Interviewer: The target is the Integron Cassette Protein Hfx-Cass5 domain-containing protein from Shewanella.

Target sequence: MEVIERVEILENNQLIVVLASGGDPSYQYIYREAAEVNWDNNLKAFKSPPPREWSHSDWFHHIIKVAKNCSINLSLNNETTWVNIPNNVKEQMLVCKNT

Starting minibinder: HNEDEDDERLYKKVFDELFEALDKAKKNGDKKLVKFIRKLIRFLFKLARKGRGASKAARKIIRKMVKAILKIVKKIKAQQ

Folding the sequences together gives this model.
Amino acid sequence: MEVIERVEILENNQLIVVLASGGDPSYQYIYREAAEVNWDNNLKAFKSPPPREWSHSDWFHHIIKVAKNCSINLSLNNETTWVNIPNNVKEQMLVCKNT
Amino acid sequence: HNEDEDDERLYKKVFDELFEALDKAKKNGDKKLVKFIRKLIRFLFKLARKGRGASKAARKIIRKMVKAILKIVKKIKAQQ
């Protein structure tokens, strides 16, 4: 279980998902599962590209799915911070896609 | 020798071999092999995380498991 510390849209429009643990060196290999999801070791975060056709909420759910495929279970909690995330986008991210 | 650096080099080698084998299996359309390699990759992610905080004895066991995965993937690649 990996707790999400922060969800943020950067000035360059990339989405980042920052891990409270600071992650693990193995996360550098996640891009091999999905080429446009990268681990940024300086930010301690999984990072999307700037969205083209997908929304930020689509990329958020994609990051969760890609991590799960690598046995990395990302979770939100009451302490998760939301930076530069409009409320409607946050609500979309909170909708569970796995049934 | 720094054991953490040795482990990191071993993990890199095994991840590279597994993902290379996965790419070839996908190109060959071998769905059963794709599923098997994906299970090995998921297991390797778990072993890597478990190894970072493990006791010296537990790290030796995990290292043997990682080396066993390396042997398996080398056999797979030799048949591709």

Designer: All structures and binding effects here are computed predictions, not experimental findings.

Interviewer: I'm deciding whether to order p.Lys12Met/p.Arg38Ser. Does it bind better or worse than the starting design?

Designer: Far worse, by prediction. Binder Lys12, in helix 1, originally rests against target Tyr29, and binder Arg38, in helix 2, forms a salt bridge with target Glu33. With both positive charges gone, the binder cannot be placed reliably, and neither change can be singled out. The start remains the template, meaning the best design so far.

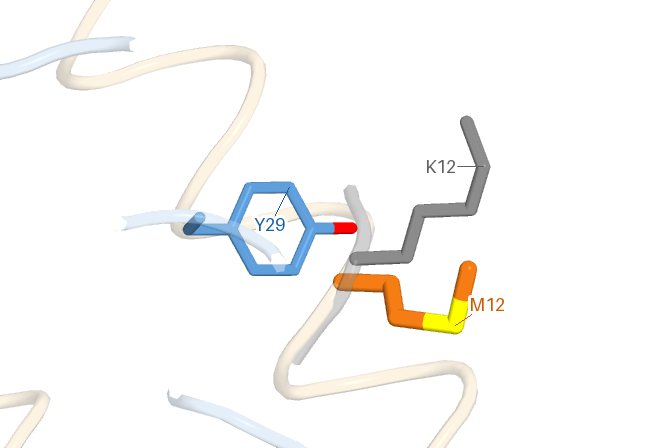
Binder change p.Lys12Met, with the old side chain in gray, the new one in orange and target Tyr29 in blue. The close-ups each come from a single predicted structure, whose polar contacts are dashed; the text goes by what most predictions agree on, which may be fewer bonds.

Interviewer: Where does p.Arg42Lys land relative to the template?

Designer: On par in the model, so the template stays. Like arginine, lysine at this helix 2 position lies against target Asn69, and it adds a backbone hydrogen bond to target Ser71. One long, positive side chain apparently substitutes for another.

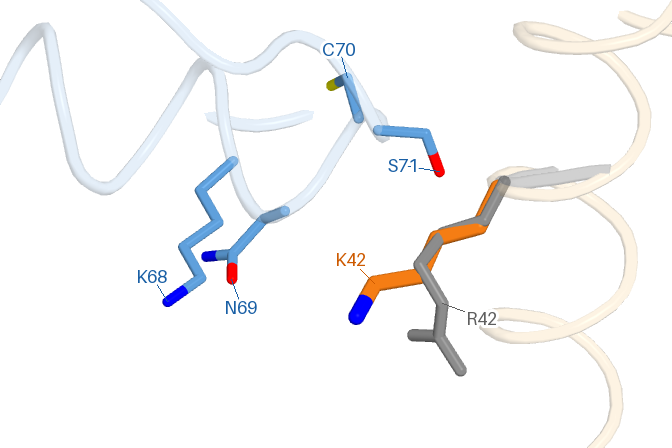
Binder change p.Arg42Lys with target Lys68, Asn69, Cys70 and Ser71.

Interviewer: Does p.Lys12Phe/p.Glu20Asp bind more tightly or more loosely?

Designer: Far more tightly, as predicted, and it becomes the template. Where lysine met only target Tyr29, binder Phe12 lies against target Pro25, Gln28 and Tyr29, with a backbone hydrogen bond to that tyrosine. Further along helix 1, Glu20 only grazed target Arg32, whereas Asp20 forms a salt bridge with it. Binder Asp16 gives up its own bridge to that arginine to pack and hydrogen-bond with target Tyr29, and binder Glu8 reaches target Pro25. An aromatic ring plausibly suits this patch of proline and tyrosine, but the two changes share the credit.

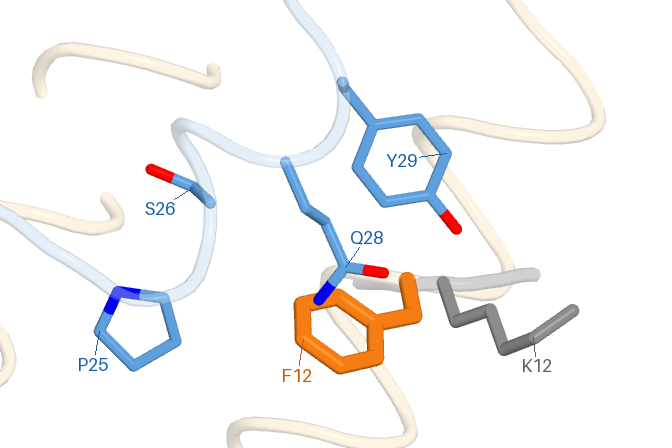
Binder change p.Lys12Phe with target Pro25, Ser26, Gln28 and Tyr29.

Interviewer: I need a binder at least as good as the template. Does p.Phe45Met/p.Arg49Met clear that bar?

Designer: No, it is predicted to fall far short. In the template's helix 2, Phe45 sits against target Ser26, Tyr29 and Cys70, while binder Arg49 lies along target Asp24 and Tyr27 and hydrogen-bonds to the backbone of target Ser71. Methionine supplies neither a ring nor a side-chain hydrogen-bond donor. Either loss could matter, but the variant has no dependable bound structure to inspect.

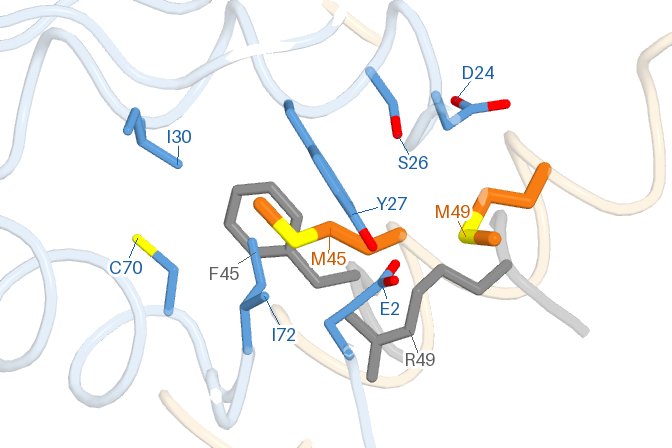
Binder changes p.Phe45Met/p.Arg49Met with target residues including Asp24, Ser26, Tyr27 and Cys70.

Interviewer: Does p.Phe19Tyr improve binding?

Designer: No, it makes predicted binding worse. Binder Phe19, in helix 1, rests on target Tyr29 and Arg32. Tyrosine keeps that packing and adds contact and a hydrogen bond with target Glu33, while binder Asp20 loses its salt bridge to target Arg32. Perhaps taking the hydroxyl and the glutamate away from water costs more than the new bond repays.

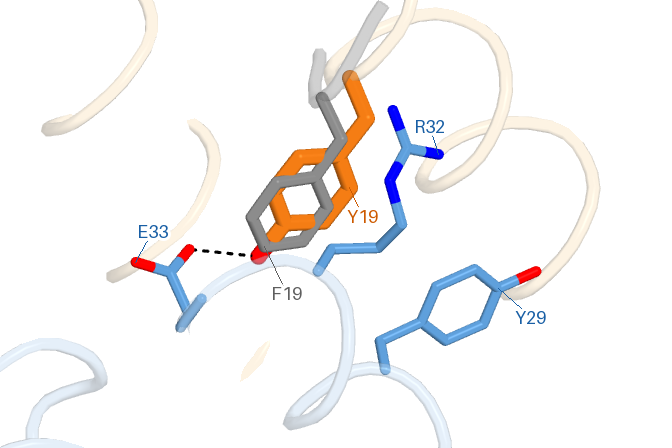
Binder change p.Phe19Tyr with target Tyr29, Arg32 and Glu33.

Interviewer: True or false: with p.Phe15Met/p.Phe19Tyr, the binder no longer binds as well as the template.

Designer: True, it is expected to bind less well. Binder Phe15, in helix 1, covers target Ser26 and Tyr29, but methionine reaches only the tyrosine. Binder Tyr19 again bonds to target Glu33, and binder Arg42 loses touch with target Cys70. Since p.Phe19Tyr is unfavorable alone, the methionine's share is unclear.

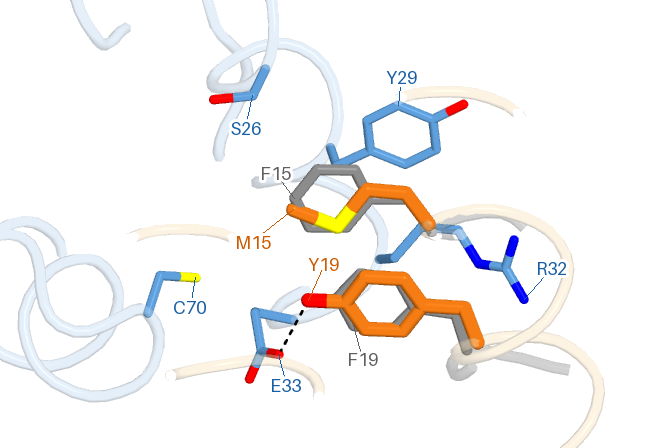
Binder changes p.Phe15Met/p.Phe19Tyr with target Ser26, Tyr29, Arg32, Glu33 and Cys70.

Interviewer: If I order p.Leu22Arg, should I expect better or worse binding?

Designer: Better; predicted binding improves, and this becomes the template. Binder Leu22, in helix 1, has no lasting contact with the target. Arginine forms a salt bridge with target Glu33 and a hydrogen bond to the backbone of target Arg32, so its reach and charge probably explain the gain. Binder Arg42 also trades its packing against target Asn69 and Cys70 for hydrogen bonds to the backbone of target Lys68 and Asn69.

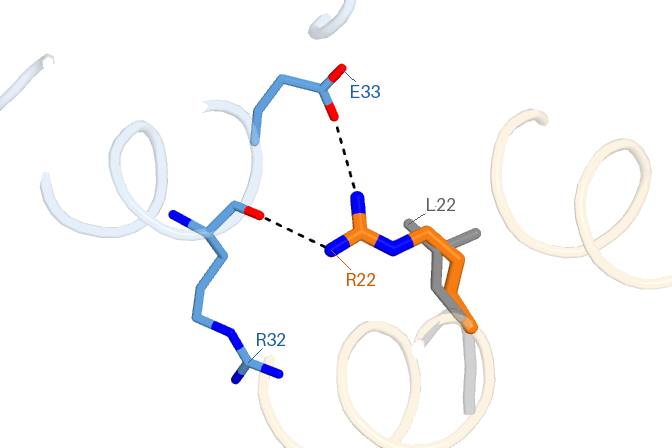
Binder change p.Leu22Arg with target Arg32 and Glu33.

Interviewer: Where does p.Glu8Gln/p.Lys77Ala land against that template?

Designer: On par in the predictions, and neither change is kept. Binder Gln8, in helix 1, touches target Pro25 as glutamate did, which suggests that contact needs no charge. Binder position 77, in helix 3, makes no consistent contact either way. Binder Arg49 stops packing against target Asp24, at no evident cost.

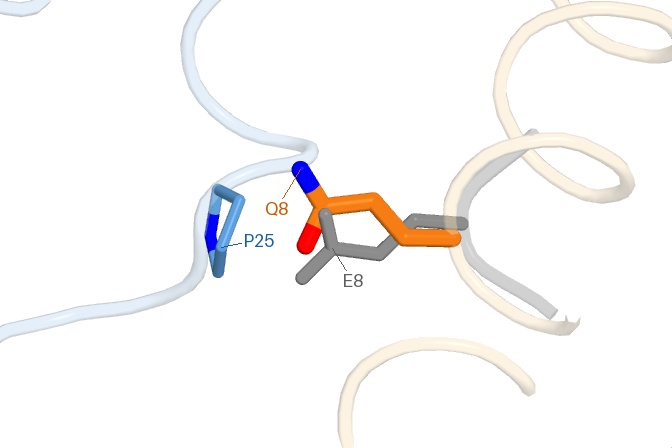
Binder change p.Glu8Gln with target Pro25.

Interviewer: Does p.Phe19Tyr/p.Lys64Asn hold the target more tightly or more loosely?

Designer: More loosely, according to the model. Binder position 64, in helix 3, engages the target neither before nor after. Binder Tyr19 keeps the packing against target Tyr29 and Arg32 and adds its hydrogen bond to target Glu33. Given its earlier showing, the tyrosine is the likelier cause.

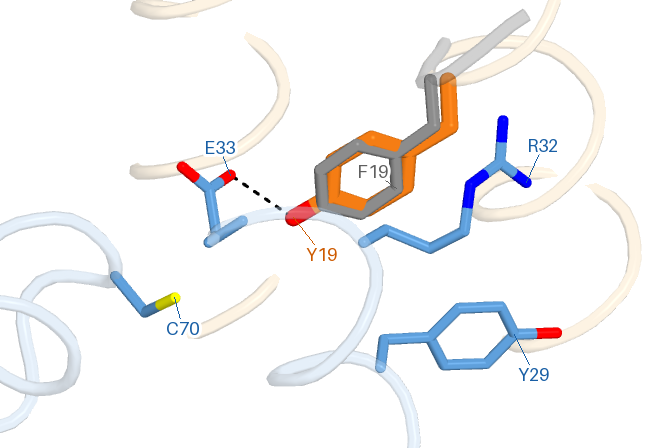
Binder change p.Phe19Tyr with target Tyr29, Arg32, Glu33 and Cys70.

Interviewer: Does p.Phe19Tyr alone at least match the template, now that the binder carries Arg22?

Designer: No, its computed binding falls short. Tyrosine again adds packing and a hydrogen bond with target Glu33, and nothing is lost elsewhere. The contacts therefore don't explain the drop, and the salt bridge lost earlier cannot be the general reason.

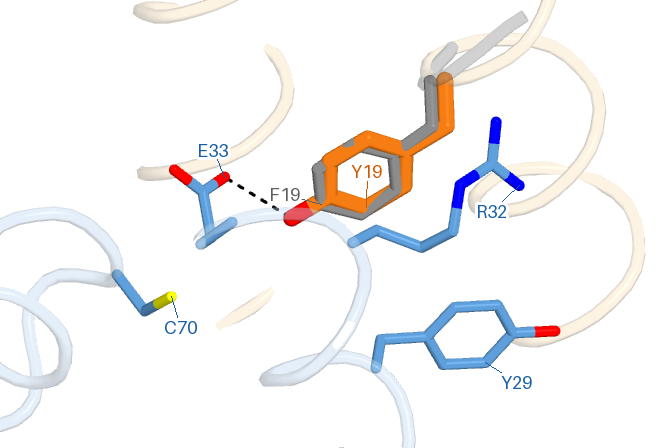
Binder change p.Phe19Tyr beside target Tyr29, Arg32, Glu33 and Cys70.

Interviewer: Does p.Arg49His/p.Arg52Lys improve binding?

Designer: No, it makes modelled binding far worse. Binder His49 touches target Glu2 in place of target Asp24, Tyr27 and Ser71. In the binder's adjoining loop, Arg52 lay against target Asp24 and Pro25, with a salt bridge to the aspartate; lysine instead hydrogen-bonds to the backbone of target Ser21 and Gly23. Binder Phe45 also leaves target Ser26, while binder Arg42 regains packing with target Asn69. Losing both residues' hold on target Asp24 may be the main cost.

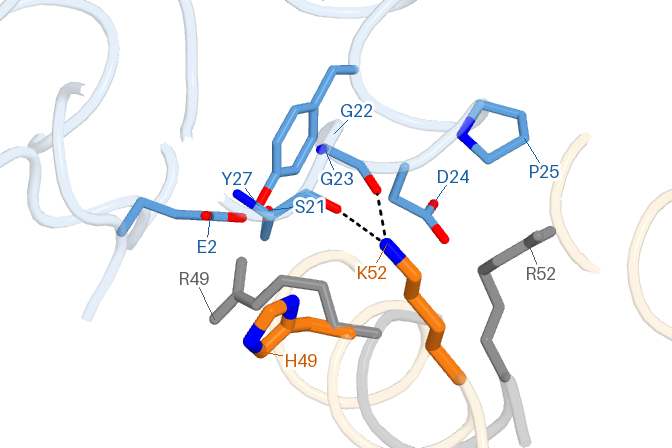
Binder changes p.Arg49His/p.Arg52Lys with target residues including Glu2, Ser21, Gly23, Asp24 and Tyr27.

Interviewer: True or false: p.Arg42Met/p.Phe45Leu no longer binds as well as the template.

Designer: True, it is predicted to bind far less well, and no trustworthy complex emerges. Methionine cannot reproduce arginine's hydrogen bonds to the backbone of target Lys68 and Asn69. Leucine lacks the flat ring that sat against target Ser26, Tyr29 and Cys70. Both may contribute, but this variant cannot separate them.

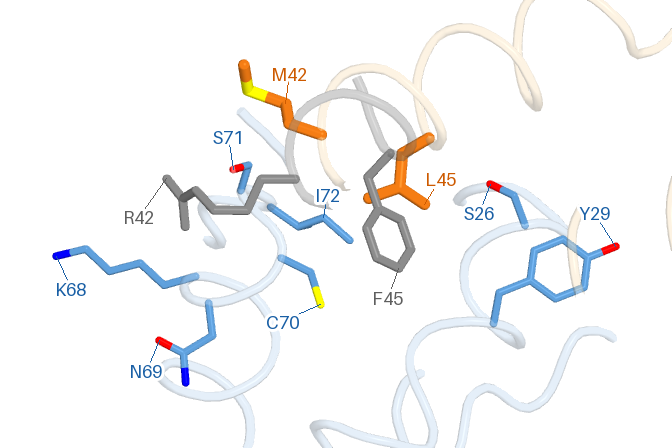
Binder changes p.Arg42Met/p.Phe45Leu with target residues including Ser26, Tyr29, Lys68, Asn69 and Cys70.

Interviewer: I'm weighing an order for p.Arg42Tyr/p.Arg52Tyr. Does it bind better or worse?

Designer: Worse; predicted binding drops steeply. Binder Arg42 bonded to the target backbone at Lys68 and Asn69, and binder Arg52 paired with target Asp24. Tyrosine is neutral and stiffer, so it probably fills these roles poorly. The variant's placement is too uncertain to describe new contacts.

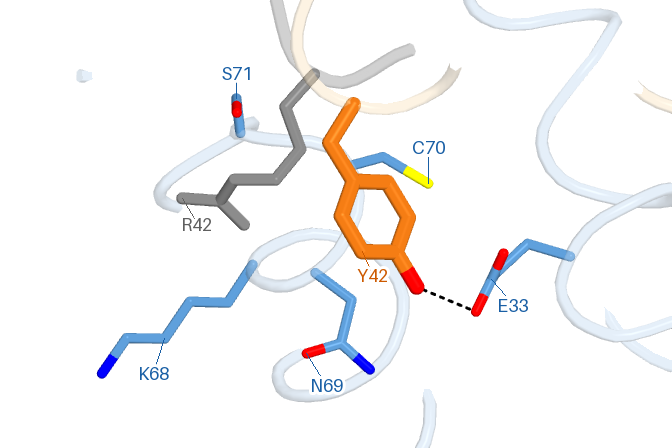
Binder change p.Arg42Tyr with target Glu33, Lys68, Asn69, Cys70 and Ser71.

Interviewer: Where does p.Phe19Trp/p.Arg42Val land?

Designer: Far below the template, by prediction. The bulkier Trp19 of the binder meets target Arg32 and Glu33 but leaves target Tyr29, as does binder Phe45. Binder Val42 merely brushes target Asn69 and Ser71, without arginine's hydrogen bonds. Poorer cover of the tyrosine and the missing bonds are both plausible causes.

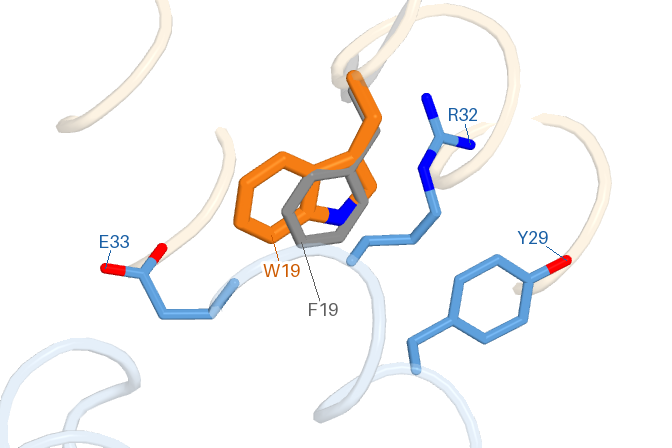
Binder change p.Phe19Trp with target Tyr29, Arg32 and Glu33.

Interviewer: Is binding tighter or looser with p.Arg38Lys?

Designer: Neither; it is modelled to bind about as well, and the template stays. Although binder Arg38 paired with target Glu33 in the starting design, it has no persistent target contact in this template, and neither does lysine. That fits a neutral swap that preserves charge.

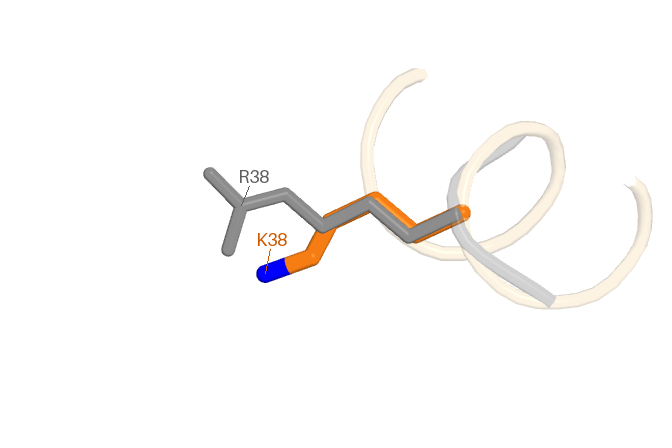
Binder change p.Arg38Lys, with no target residue near enough to draw.

Interviewer: I need to match the template at least. Does p.Arg42Leu manage that?

Designer: No, it falls far short in the model. Leucine settles against target Cys70 and Ser71 but gives up the hydrogen bonds to the backbone of target Lys68 and Asn69. This isolates binder position 42. Since lysine was tolerated earlier, I infer that this spot, where a target helix ends and backbone carbonyls tend to be exposed, favors a long, positive side chain.

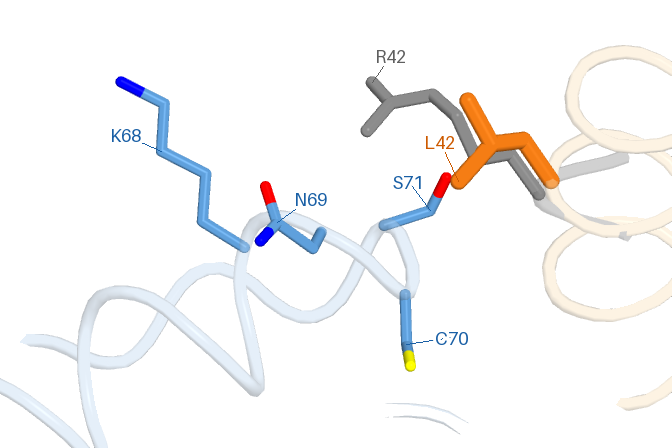
Binder change p.Arg42Leu with target Lys68, Asn69, Cys70 and Ser71.

Interviewer: Does p.Phe15Gly/p.Phe19Tyr improve binding?

Designer: No, predicted binding is far worse. Binder Gly15 loses target Ser26 and hardly reaches target Tyr29. Binder Tyr11 picks up both, and binder Asp16 adds a backbone hydrogen bond to that target tyrosine. Binder Tyr19 again bonds to target Glu33, while binder Arg42 loses its bond to target Lys68. The drop exceeds that of p.Phe19Tyr alone, suggesting that glycine adds harm by removing the ring or loosening the helix.

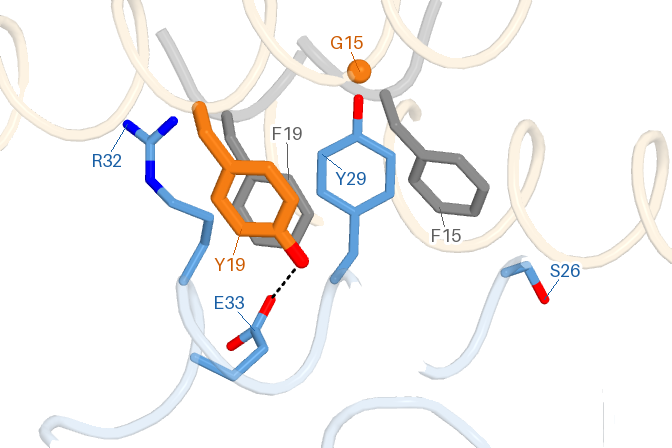
Binder changes p.Phe15Gly/p.Phe19Tyr with target Ser26, Tyr29, Arg32 and Glu33.

Interviewer: True or false: with p.Arg49Gln, the binder no longer binds as well as the template.

Designer: False; it is expected to bind about as well, though the change is not kept. Glutamine loses target Asp24 but retains the packing against target Tyr27 and the hydrogen bond to the backbone of target Ser71. Binder Phe45 leaves target Ser26, and binder Arg52 exchanges target Pro25 for a bond to the backbone of target Gly23, keeping its salt bridge. Charge thus seems dispensable at binder position 49.

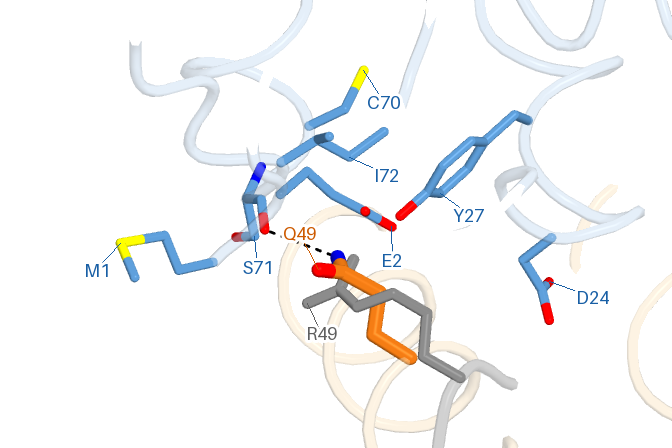
Binder change p.Arg49Gln with target residues including Asp24, Tyr27 and Ser71.

Interviewer: Which design is best overall?

Designer: The one carrying p.Lys12Phe/p.Glu20Asp/p.Leu22Arg. It is predicted to bind far better than the start, with a confidently modelled interface.

Final sequence: HNEDEDDERLYFKVFDELFDARDKAKKNGDKKLVKFIRKLIRFLFKLARKGRGASKAARKIIRKMVKAILKIVKKIKAQQ

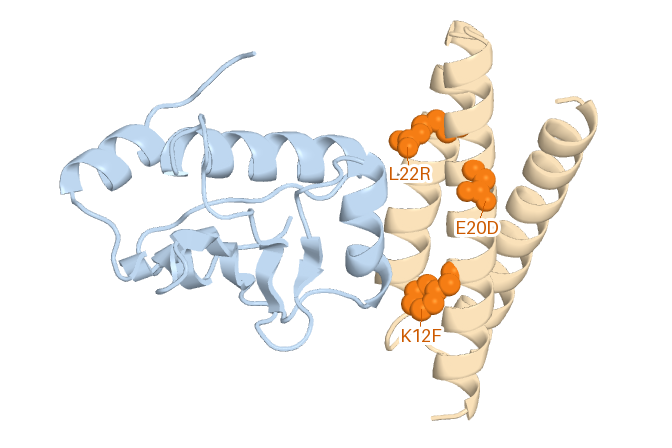
The whole final complex, with the target in pale blue, the binder in pale orange and side chains that differ from the start as orange spheres.

Interviewer: What does this target want from a binder?

Designer: The predictions favor aromatic packing around target Tyr29, supplied by binder Phe12, Phe15, Phe19 and Phe45, with a hydrogen bond from binder Asp16. Among those rings, only position 19 is examined alone; the evidence for the others comes from paired changes.

Around that core, they favor complementary polar side chains: binder Asp20 and Asp23 for target Arg32, binder Arg22 for target Glu33, and binder Arg52 for target Asp24. Binder position 42 appears to need length and positive charge near target Asn69. Binder position 49 accepts arginine or glutamine, both of which reach target Tyr27 and the backbone of target Ser71.

They argue against tyrosine at binder position 19 and leucine at 42 and, less directly, against glycine at 15, removing the ring at 45 or giving up the salt bridge at 52. An added hydrogen bond is no guarantee of better predicted binding.